# Nanobody variants against an acidic, partly hydrophobic face of acyl carrier protein

A surface that mixes carboxylates, serine hydroxyls and exposed hydrocarbon poses a chemical problem: a binder must cover the nonpolar groups while replacing the hydrogen bonds that the polar ones make with water. Acyl carrier protein (ACP) from Erwinia amylovora presents such a surface. All structures and binding effects described here are computed predictions, not measurements.

Target sequence: MKNVSSFSTVTHLIQQINGSLPQHVTLQHSLIKDLKMDSVELIDLFLRLEQAGIIMDESQISSQLTVGDIVKLIEGTDA

Starting nanobody: QVQLVESGGGMVQPGGSLRLSCAASGFTFSNHFMSWVRRAPGKGPEWVSTIIQDGGAASYAESVEGRFTISRDNAKNTLYLQMNSLKPEDTALYYCAKIELSRRSARLAYWGQGTQVTVSS

Predicted complex (target, then binder):
Amino acid sequence: MKNVSSFSTVTHLIQQINGSLPQHVTLQHSLIKDLKMDSVELIDLFLRLEQAGIIMDESQISSQLTVGDIVKLIEGTDA
Amino acid sequence: QVQLVESGGGMVQPGGSLRLSCAASGFTFSNHFMSWVRRAPGKGPEWVSTIIQDGGAASYAESVEGRFTISRDNAKNTLYLQMNSLKPEDTALYYCAKIELSRRSARLAYWGQGTQVTVSS
Repeated sequence: MKNVSSFSTVTHLIQQINGSLPQHVTLQHSLIKDLKMDSVELIDLFLRLEQAGIIMDESQISSQLTVGDIVKLIEGTDA
Repeated sequence: QVQLVESGGGMVQPGGSLRLSCAASGFTFSNHFMSWVRRAPGKGPEWVSTIIQDGGAASYAESVEGRFTISRDNAKNTLYLQMNSLKPEDTALYYCAKIELSRRSARLAYWGQGTQVTVSS
């Protein structure tokens, strides 16, 4: 996936989970602090990514995760 | 092997407070989501709360939101549930659970023995 396409993928998933509008989301936004995702919403996101073939190690999950971190994960998997 | 040991339950009046603890061993505690689940008499299990690996975010069932607080101390391998403004409806056996994210699902794969909370006048 291209970087722009990966960003759209992430923002679309987040919108489906908690209604955040894609036009208000940046790569630097924290999933928790800025986008206000809770633990169940984060689980939902990671399960959706796994269904798409994108697996994150549970040990990498933290309150510091950003939209950009997820985009990098998607782009690393496509390599 | 995974072991989860809950404690801190007891009898309390409505409006009271209790703090539950869960001692974890046999896995790297800080690498996993952790949850509290409860089972009221005659009912199936009810999810209560889940907390992320570093404790920076949590979720709560609607029935307990605003009254219960989940927390964790990764240095002590311990999960906590602070229960305030307790109601008779909170009477249940409370379990600590390790979540396993695996192949399209989140599962409460490992449970402790539970600790009893009884709220009555």

Numbering is sequential along each chain and follows no antibody scheme. Target residues are marked ACP, and all others belong to the nanobody. Each design is made from, and compared with, the best so far, called the parent.

## CDR2 and CDR3 at separate parts of the site

The first design puts histidine in place of both Asp54 in CDR2 and Arg104 in CDR3. Asp54 lies against ACP Ser62 and Ser63, hydrogen bonding to the latter's side chain and backbone. Arg104 rests on ACP Gln51 and makes a backbone hydrogen bond to ACP Glu50. Predicted affinity decreases sharply. No reliable pose emerges, and the effects of the swaps cannot be separated here.

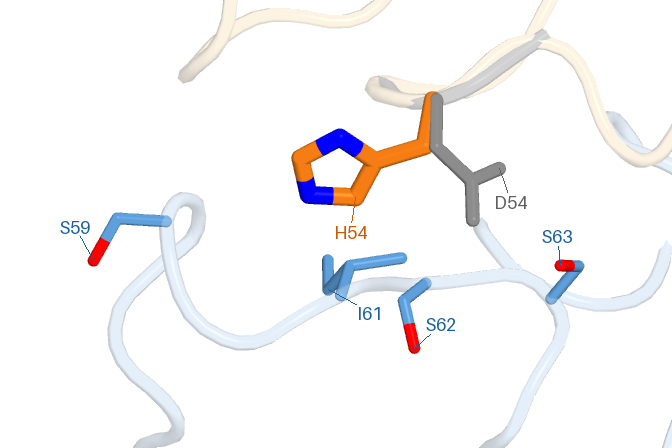
Histidine (new, orange) in place of Asp54 (old, gray), overlaid on the parent's pose, with ACP Ser59, Ile61, Ser62 and Ser63 in blue. Dashes in these pictures mark polar contacts in a single prediction; the discussion ignores those that don't recur across predictions.

The next design has valine in place of Ile99 and leucine in place of Arg104. Ile99, in CDR3, only grazes ACP Ile43 and Glu58, while Arg104 meets ACP Glu50 and Gln51. It scores above the start and becomes the parent. Leu104 keeps the backbone hydrogen bond and lies against both ACP Glu50 and Gln51, Val99 skims ACP Glu58, and Leu101 gains contact with ACP Ile43. Closer seating of the loop may explain the gain, though neither swap is isolated.

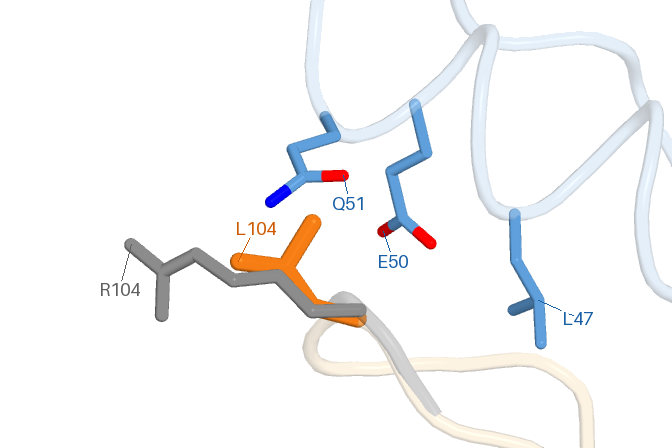
Leucine in place of Arg104, with ACP Leu47, Glu50 and Gln51.

Arginine in place of Ser105 alters a CDR3 residue that brushes ACP Leu47. The swap is predicted to strengthen binding and is carried forward. Arg105 makes the same marginal contact, while Leu101 trades ACP Ile43 for ACP Phe46. Positive charge may suit this acidic surface, but no salt bridge appears, and the arginine's own contacts do not explain the result.

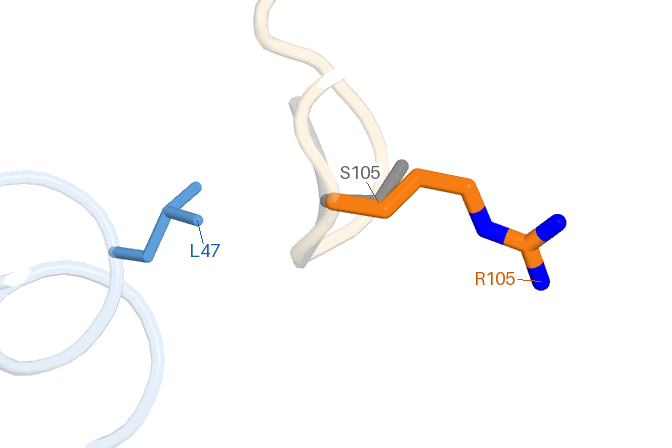
Arginine in place of Ser105, with ACP Leu47.

Glycine then goes in place of both Ser102, which has no consistent partner, and Leu104, which covers ACP Glu50 and Gln51. Predicted affinity increases, and both swaps enter the parent. Gly102 lightly meets ACP Leu47 and Glu50. Gly104 gives up the side-chain packing but retains the hydrogen bond to ACP Glu50, which needs only the main chain. Glycine allows unusual backbone angles, so one or both swaps may help CDR3 fit the target helix.

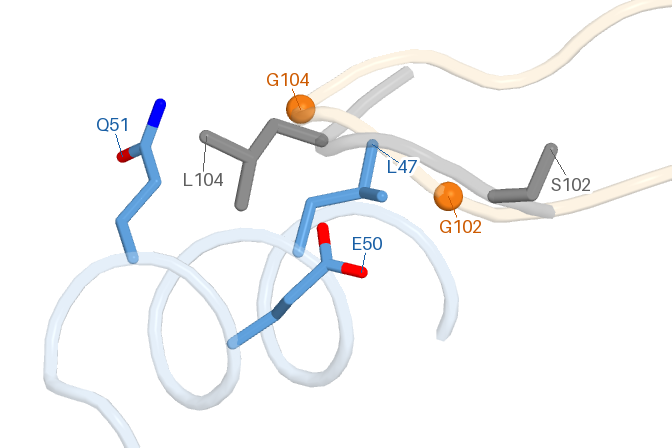
Glycine in place of Ser102 and Leu104, with ACP Leu47, Glu50 and Gln51.

## CDR1 and CDR2 between the target's helices and loops

Phenylalanine in place of Ile52 is paired with glutamate in place of Ala58, both in CDR2. In this parent, Ile52 nestles among ACP Ser39, Leu42, Ser62 and Ser63, and Ala58 just reaches ACP Asp38 and Ser39. The design is far inferior by the score. Phe52 leaves ACP Ser39 and adds ACP Ile32, Phe46 and Ile61, while Phe33 moves from ACP Ile61 to ACP Ser39 and Phe46. Asn31 loses ACP Ser59, and Gln53 loses its hydrogen bond to the backbone of ACP Glu58. The larger ring may gain its contacts by displacing its neighbours.

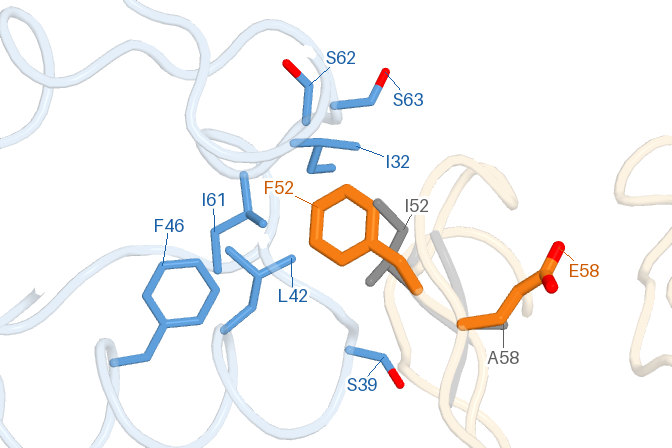
Phenylalanine in place of Ile52 and glutamate in place of Ala58, with ACP Ile32, Ser39, Leu42, Phe46 and Ile61 to Ser63.

Another design carries only glutamate in place of Ala58, at the fringe of ACP Asp38 and Ser39. Predicted affinity is essentially unchanged, and the parent keeps alanine. The glutamate forms a backbone-to-backbone hydrogen bond with ACP Ser39, with no evident benefit. This neutrality points to Phe52 as the main liability in the preceding pair.

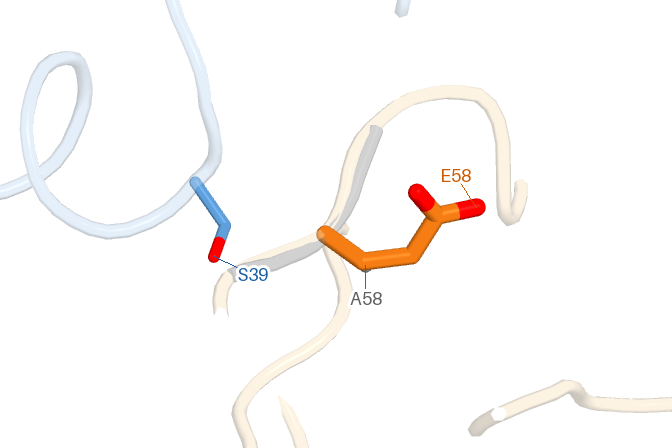
Glutamate in place of Ala58, with ACP Ser39.

Leucine in place of Phe33 accompanies histidine in place of Gly102. Phe33, in CDR1, sits on ACP Ile43 and Ile61, and Gly102 grazes ACP Leu47 and Glu50. The combination scores below the parent. Leu33 holds ACP Ile43 but exchanges ACP Ile61 for ACP Glu58, and His102 brushes only ACP Glu50. Leucine may be too small to span the isoleucines, although the lost glycine could also contribute.

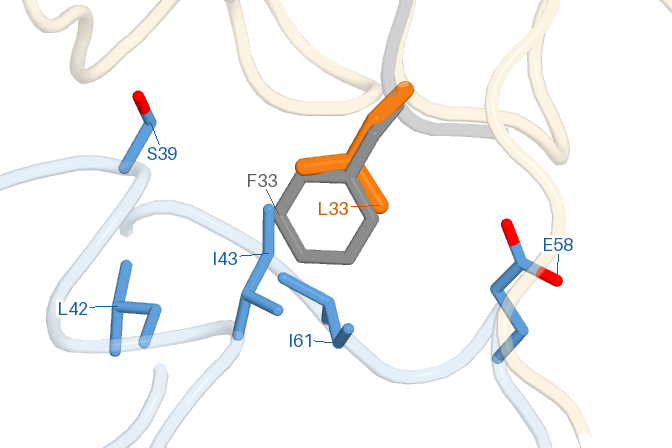
Leucine in place of Phe33, with ACP Ser39, Leu42, Ile43, Glu58 and Ile61.

Serine in place of Ile52 sets a small polar group where the branched side chain meets ACP Leu42 and the surrounding serines. This is predicted to weaken binding greatly, and the complex cannot be modelled with confidence. Taken with the phenylalanine design, it suggests that this position needs a nonpolar side chain of moderate size.

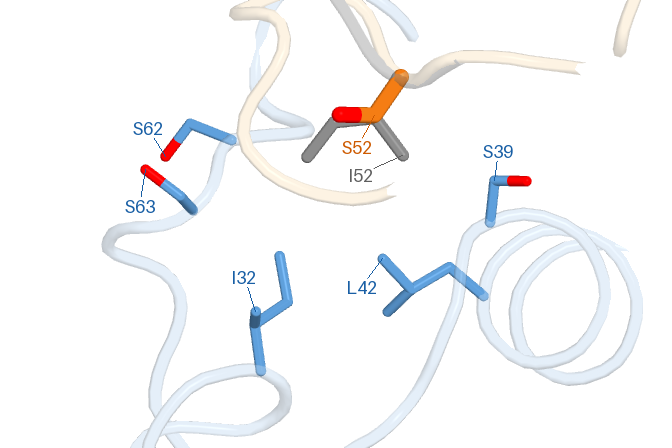
Serine in place of Ile52, overlaid on the parent's pose, with ACP Ile32, Ser39, Leu42, Ser62 and Ser63.

Also in CDR2, histidine in place of Gln53 comes with methionine in place of Ala57. Gln53 bonds to the backbone of ACP Glu58 and leans on ACP Ile61, while Ala57 abuts ACP Ile32 and Asp38. The design scores far below the parent and yields no dependable pose. Histidine may miss the amide's hydrogen bond, or methionine may crowd a space that fits a methyl group.

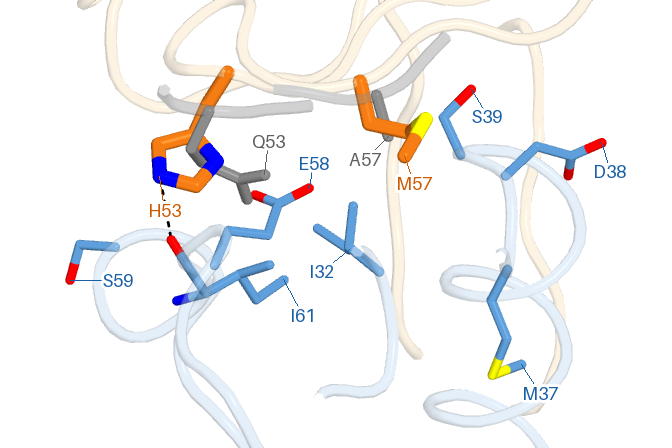
Histidine in place of Gln53 and methionine in place of Ala57, with ACP residues including Ile32, Asp38, Glu58 and Ile61.

## CDR3 along the target helix

Isoleucine in place of Ala106 enlarges a residue in faint contact with ACP Ile43 and Leu47. Predicted affinity decreases steeply. Ile106 does settle against both hydrophobic residues, so the contacts do not account for the loss. Its branched bulk might strain the loop, a reminder that added nonpolar contact need not improve a prediction.

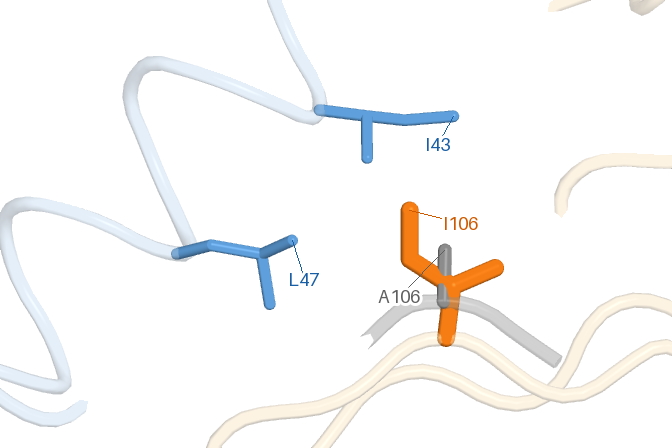
Isoleucine in place of Ala106, with ACP Ile43 and Leu47.

Proline in place of Gly104 changes a residue whose main chain bonds to ACP Glu50. By the score, the design is greatly inferior, and its placement on the target is uncertain. Arginine, leucine and glycine all make this bond, whereas proline has no amide hydrogen to donate. That absence, along with the ring's rigidity, is the likely cause.

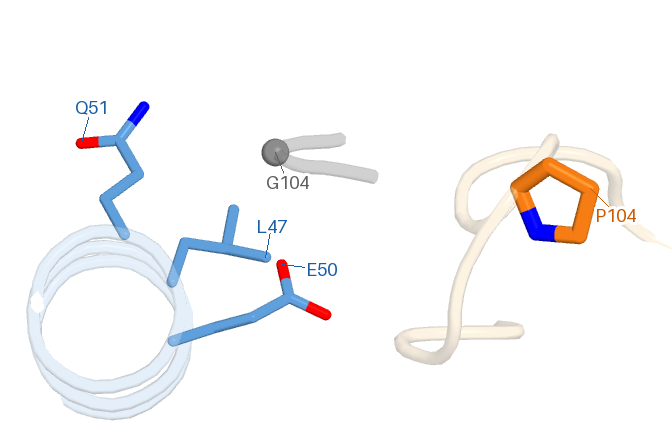
Proline in place of Gly104, overlaid on the parent's pose, with ACP Leu47, Glu50 and Gln51.

## The beginning of CDR2

Asparagine in place of Ile51 is combined with methionine in place of Gln53. Ile51 scarcely reaches ACP Ser39, whereas Gln53 engages ACP Glu58 and Ile61. The pair is predicted to weaken binding severely. Asn51 remains peripheral, and Met53, unable to donate a side-chain hydrogen bond, moves to ACP Ser62 and Ser63. Ile52 loses ACP Ser39 and Ser62, and Asn31 loses ACP Ser59. New packing by His32 on ACP Glu58 and by Phe33 on ACP Ser39 and Phe46 apparently does not compensate. The missing amide at position 53 is a plausible cause, but Asn51 could also unsettle the nanobody's own fold.

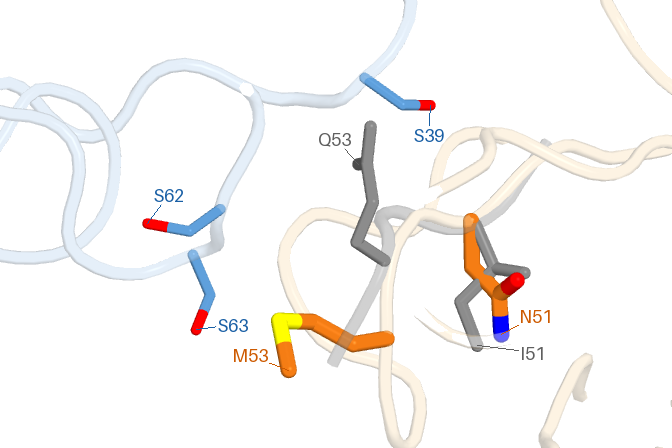
Asparagine in place of Ile51 and methionine in place of Gln53, with the parent overlaid on the new pose beside ACP Ser39, Ser62 and Ser63.

Proline in place of Ile52 and aspartate in place of Gln53 alter both the packing around ACP Leu42 and the link to ACP Glu58. The design scores far below the parent, with no trustworthy pose. Proline may distort the strand, and aspartate would bring negative charge toward a backbone carbonyl that needs a donor.

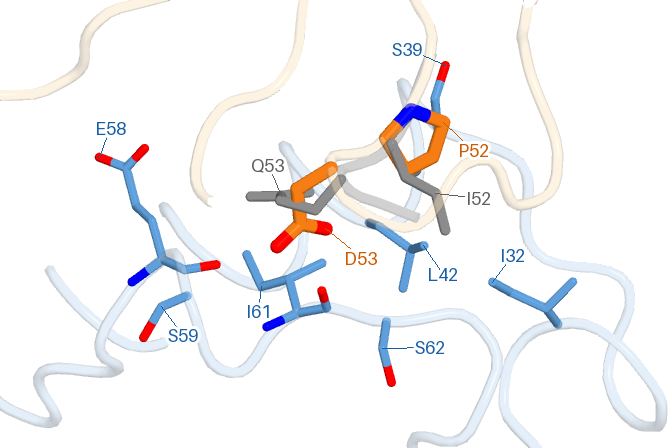
Proline in place of Ile52 and aspartate in place of Gln53, overlaid on the parent's pose, with ACP residues including Ser39, Leu42, Glu58 and Ile61.

## Around ACP Glu58 and the adjoining loop

Leucine in place of Val99 joins arginine in place of Gly102. Both old residues make only glancing contacts, Val99 with ACP Ile43 and Glu58, and Gly102 with ACP Leu47 and Glu50. Predicted affinity decreases. Leu99 rests on ACP Ile43, while Arg102 hardly reaches ACP Glu50 and forms no salt bridge. Extra bulk at either position may hinder the fit of CDR3.

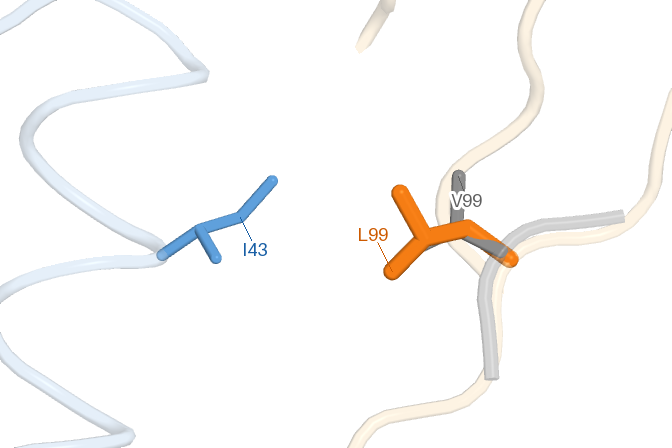
Leucine in place of Val99, with ACP Ile43.

Arginine in place of His32 is paired with alanine in place of Gly102. His32, in CDR1, hydrogen bonds to ACP Glu58, and Gly102 borders ACP Leu47 and Glu50. The design is inferior by the score. Arg32 forms a salt bridge with ACP Glu58, and Ala102 skims only ACP Glu50. The charge pair may not repay the cost of shedding water, or even a methyl group may be unwelcome at position 102.

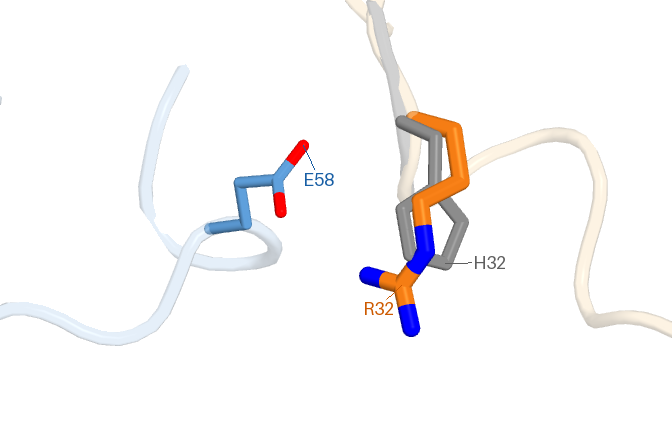
Arginine in place of His32, with ACP Glu58.

Histidine in place of Asp54, this time alone, changes the hydrogen-bonding partner of ACP Ser63. The swap is predicted to weaken binding greatly and leaves the pose unresolved. A compact carboxylate can accept bonds from a hydroxyl and a backbone amide together, an arrangement that the bulkier imidazole probably cannot match. This swap could therefore suffice to explain the first design's result.

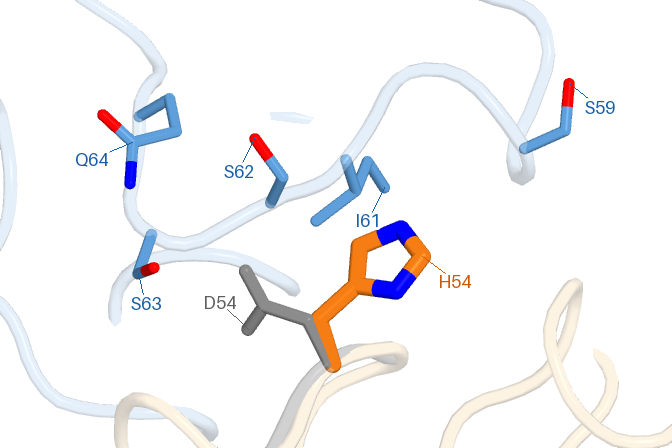
Histidine in place of Asp54, overlaid on the parent's pose, with ACP Ser59 and Ile61 to Gln64.

## The whole interface

The best design is the fourth, carrying Val99, Gly102, Gly104 and Arg105, all in CDR3. It scores far above the start, and its interface is modelled with moderate confidence.

Final sequence: QVQLVESGGGMVQPGGSLRLSCAASGFTFSNHFMSWVRRAPGKGPEWVSTIIQDGGAASYAESVEGRFTISRDNAKNTLYLQMNSLKPEDTALYYCAKVELGRGRARLAYWGQGTQVTVSS

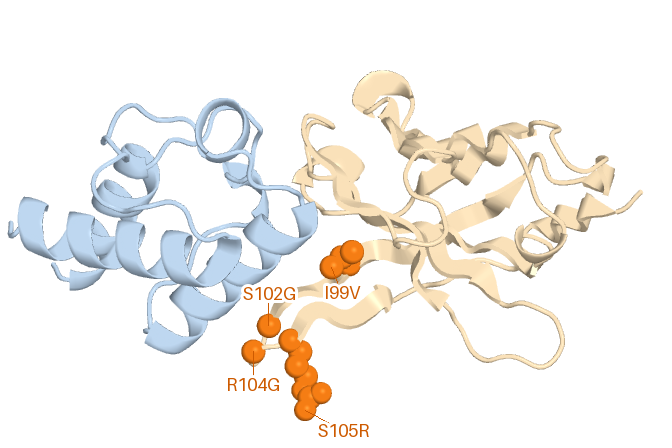
The final complex, with ACP in pale blue, the nanobody in pale orange and side chains that differ from the start as orange spheres.

The predictions favor a closely fitted CDR2: a medium aliphatic side chain at position 52, aspartate at 54 for ACP Ser63 and, judging from paired swaps, glutamine at 53 for the backbone of ACP Glu58. Phe33 spans ACP Ile43 and Ile61, and Leu101 covers ACP Ile43, Phe46 and Leu47. Trp47 rests on ACP Val40, while nanobody Thr50 and Ser59 hydrogen bond around ACP Ser39, although these residues, like Leu101, are never varied.

In CDR3, the predictions favor backbone hydrogen bonds from positions 103 and 104 to ACP Glu50, arginine over serine at 105, a small residue at 106 and probably glycine at 102, which is never changed alone. They argue against proline at 104, isoleucine at 106, histidine at 54, and a much larger or a small polar residue at 52.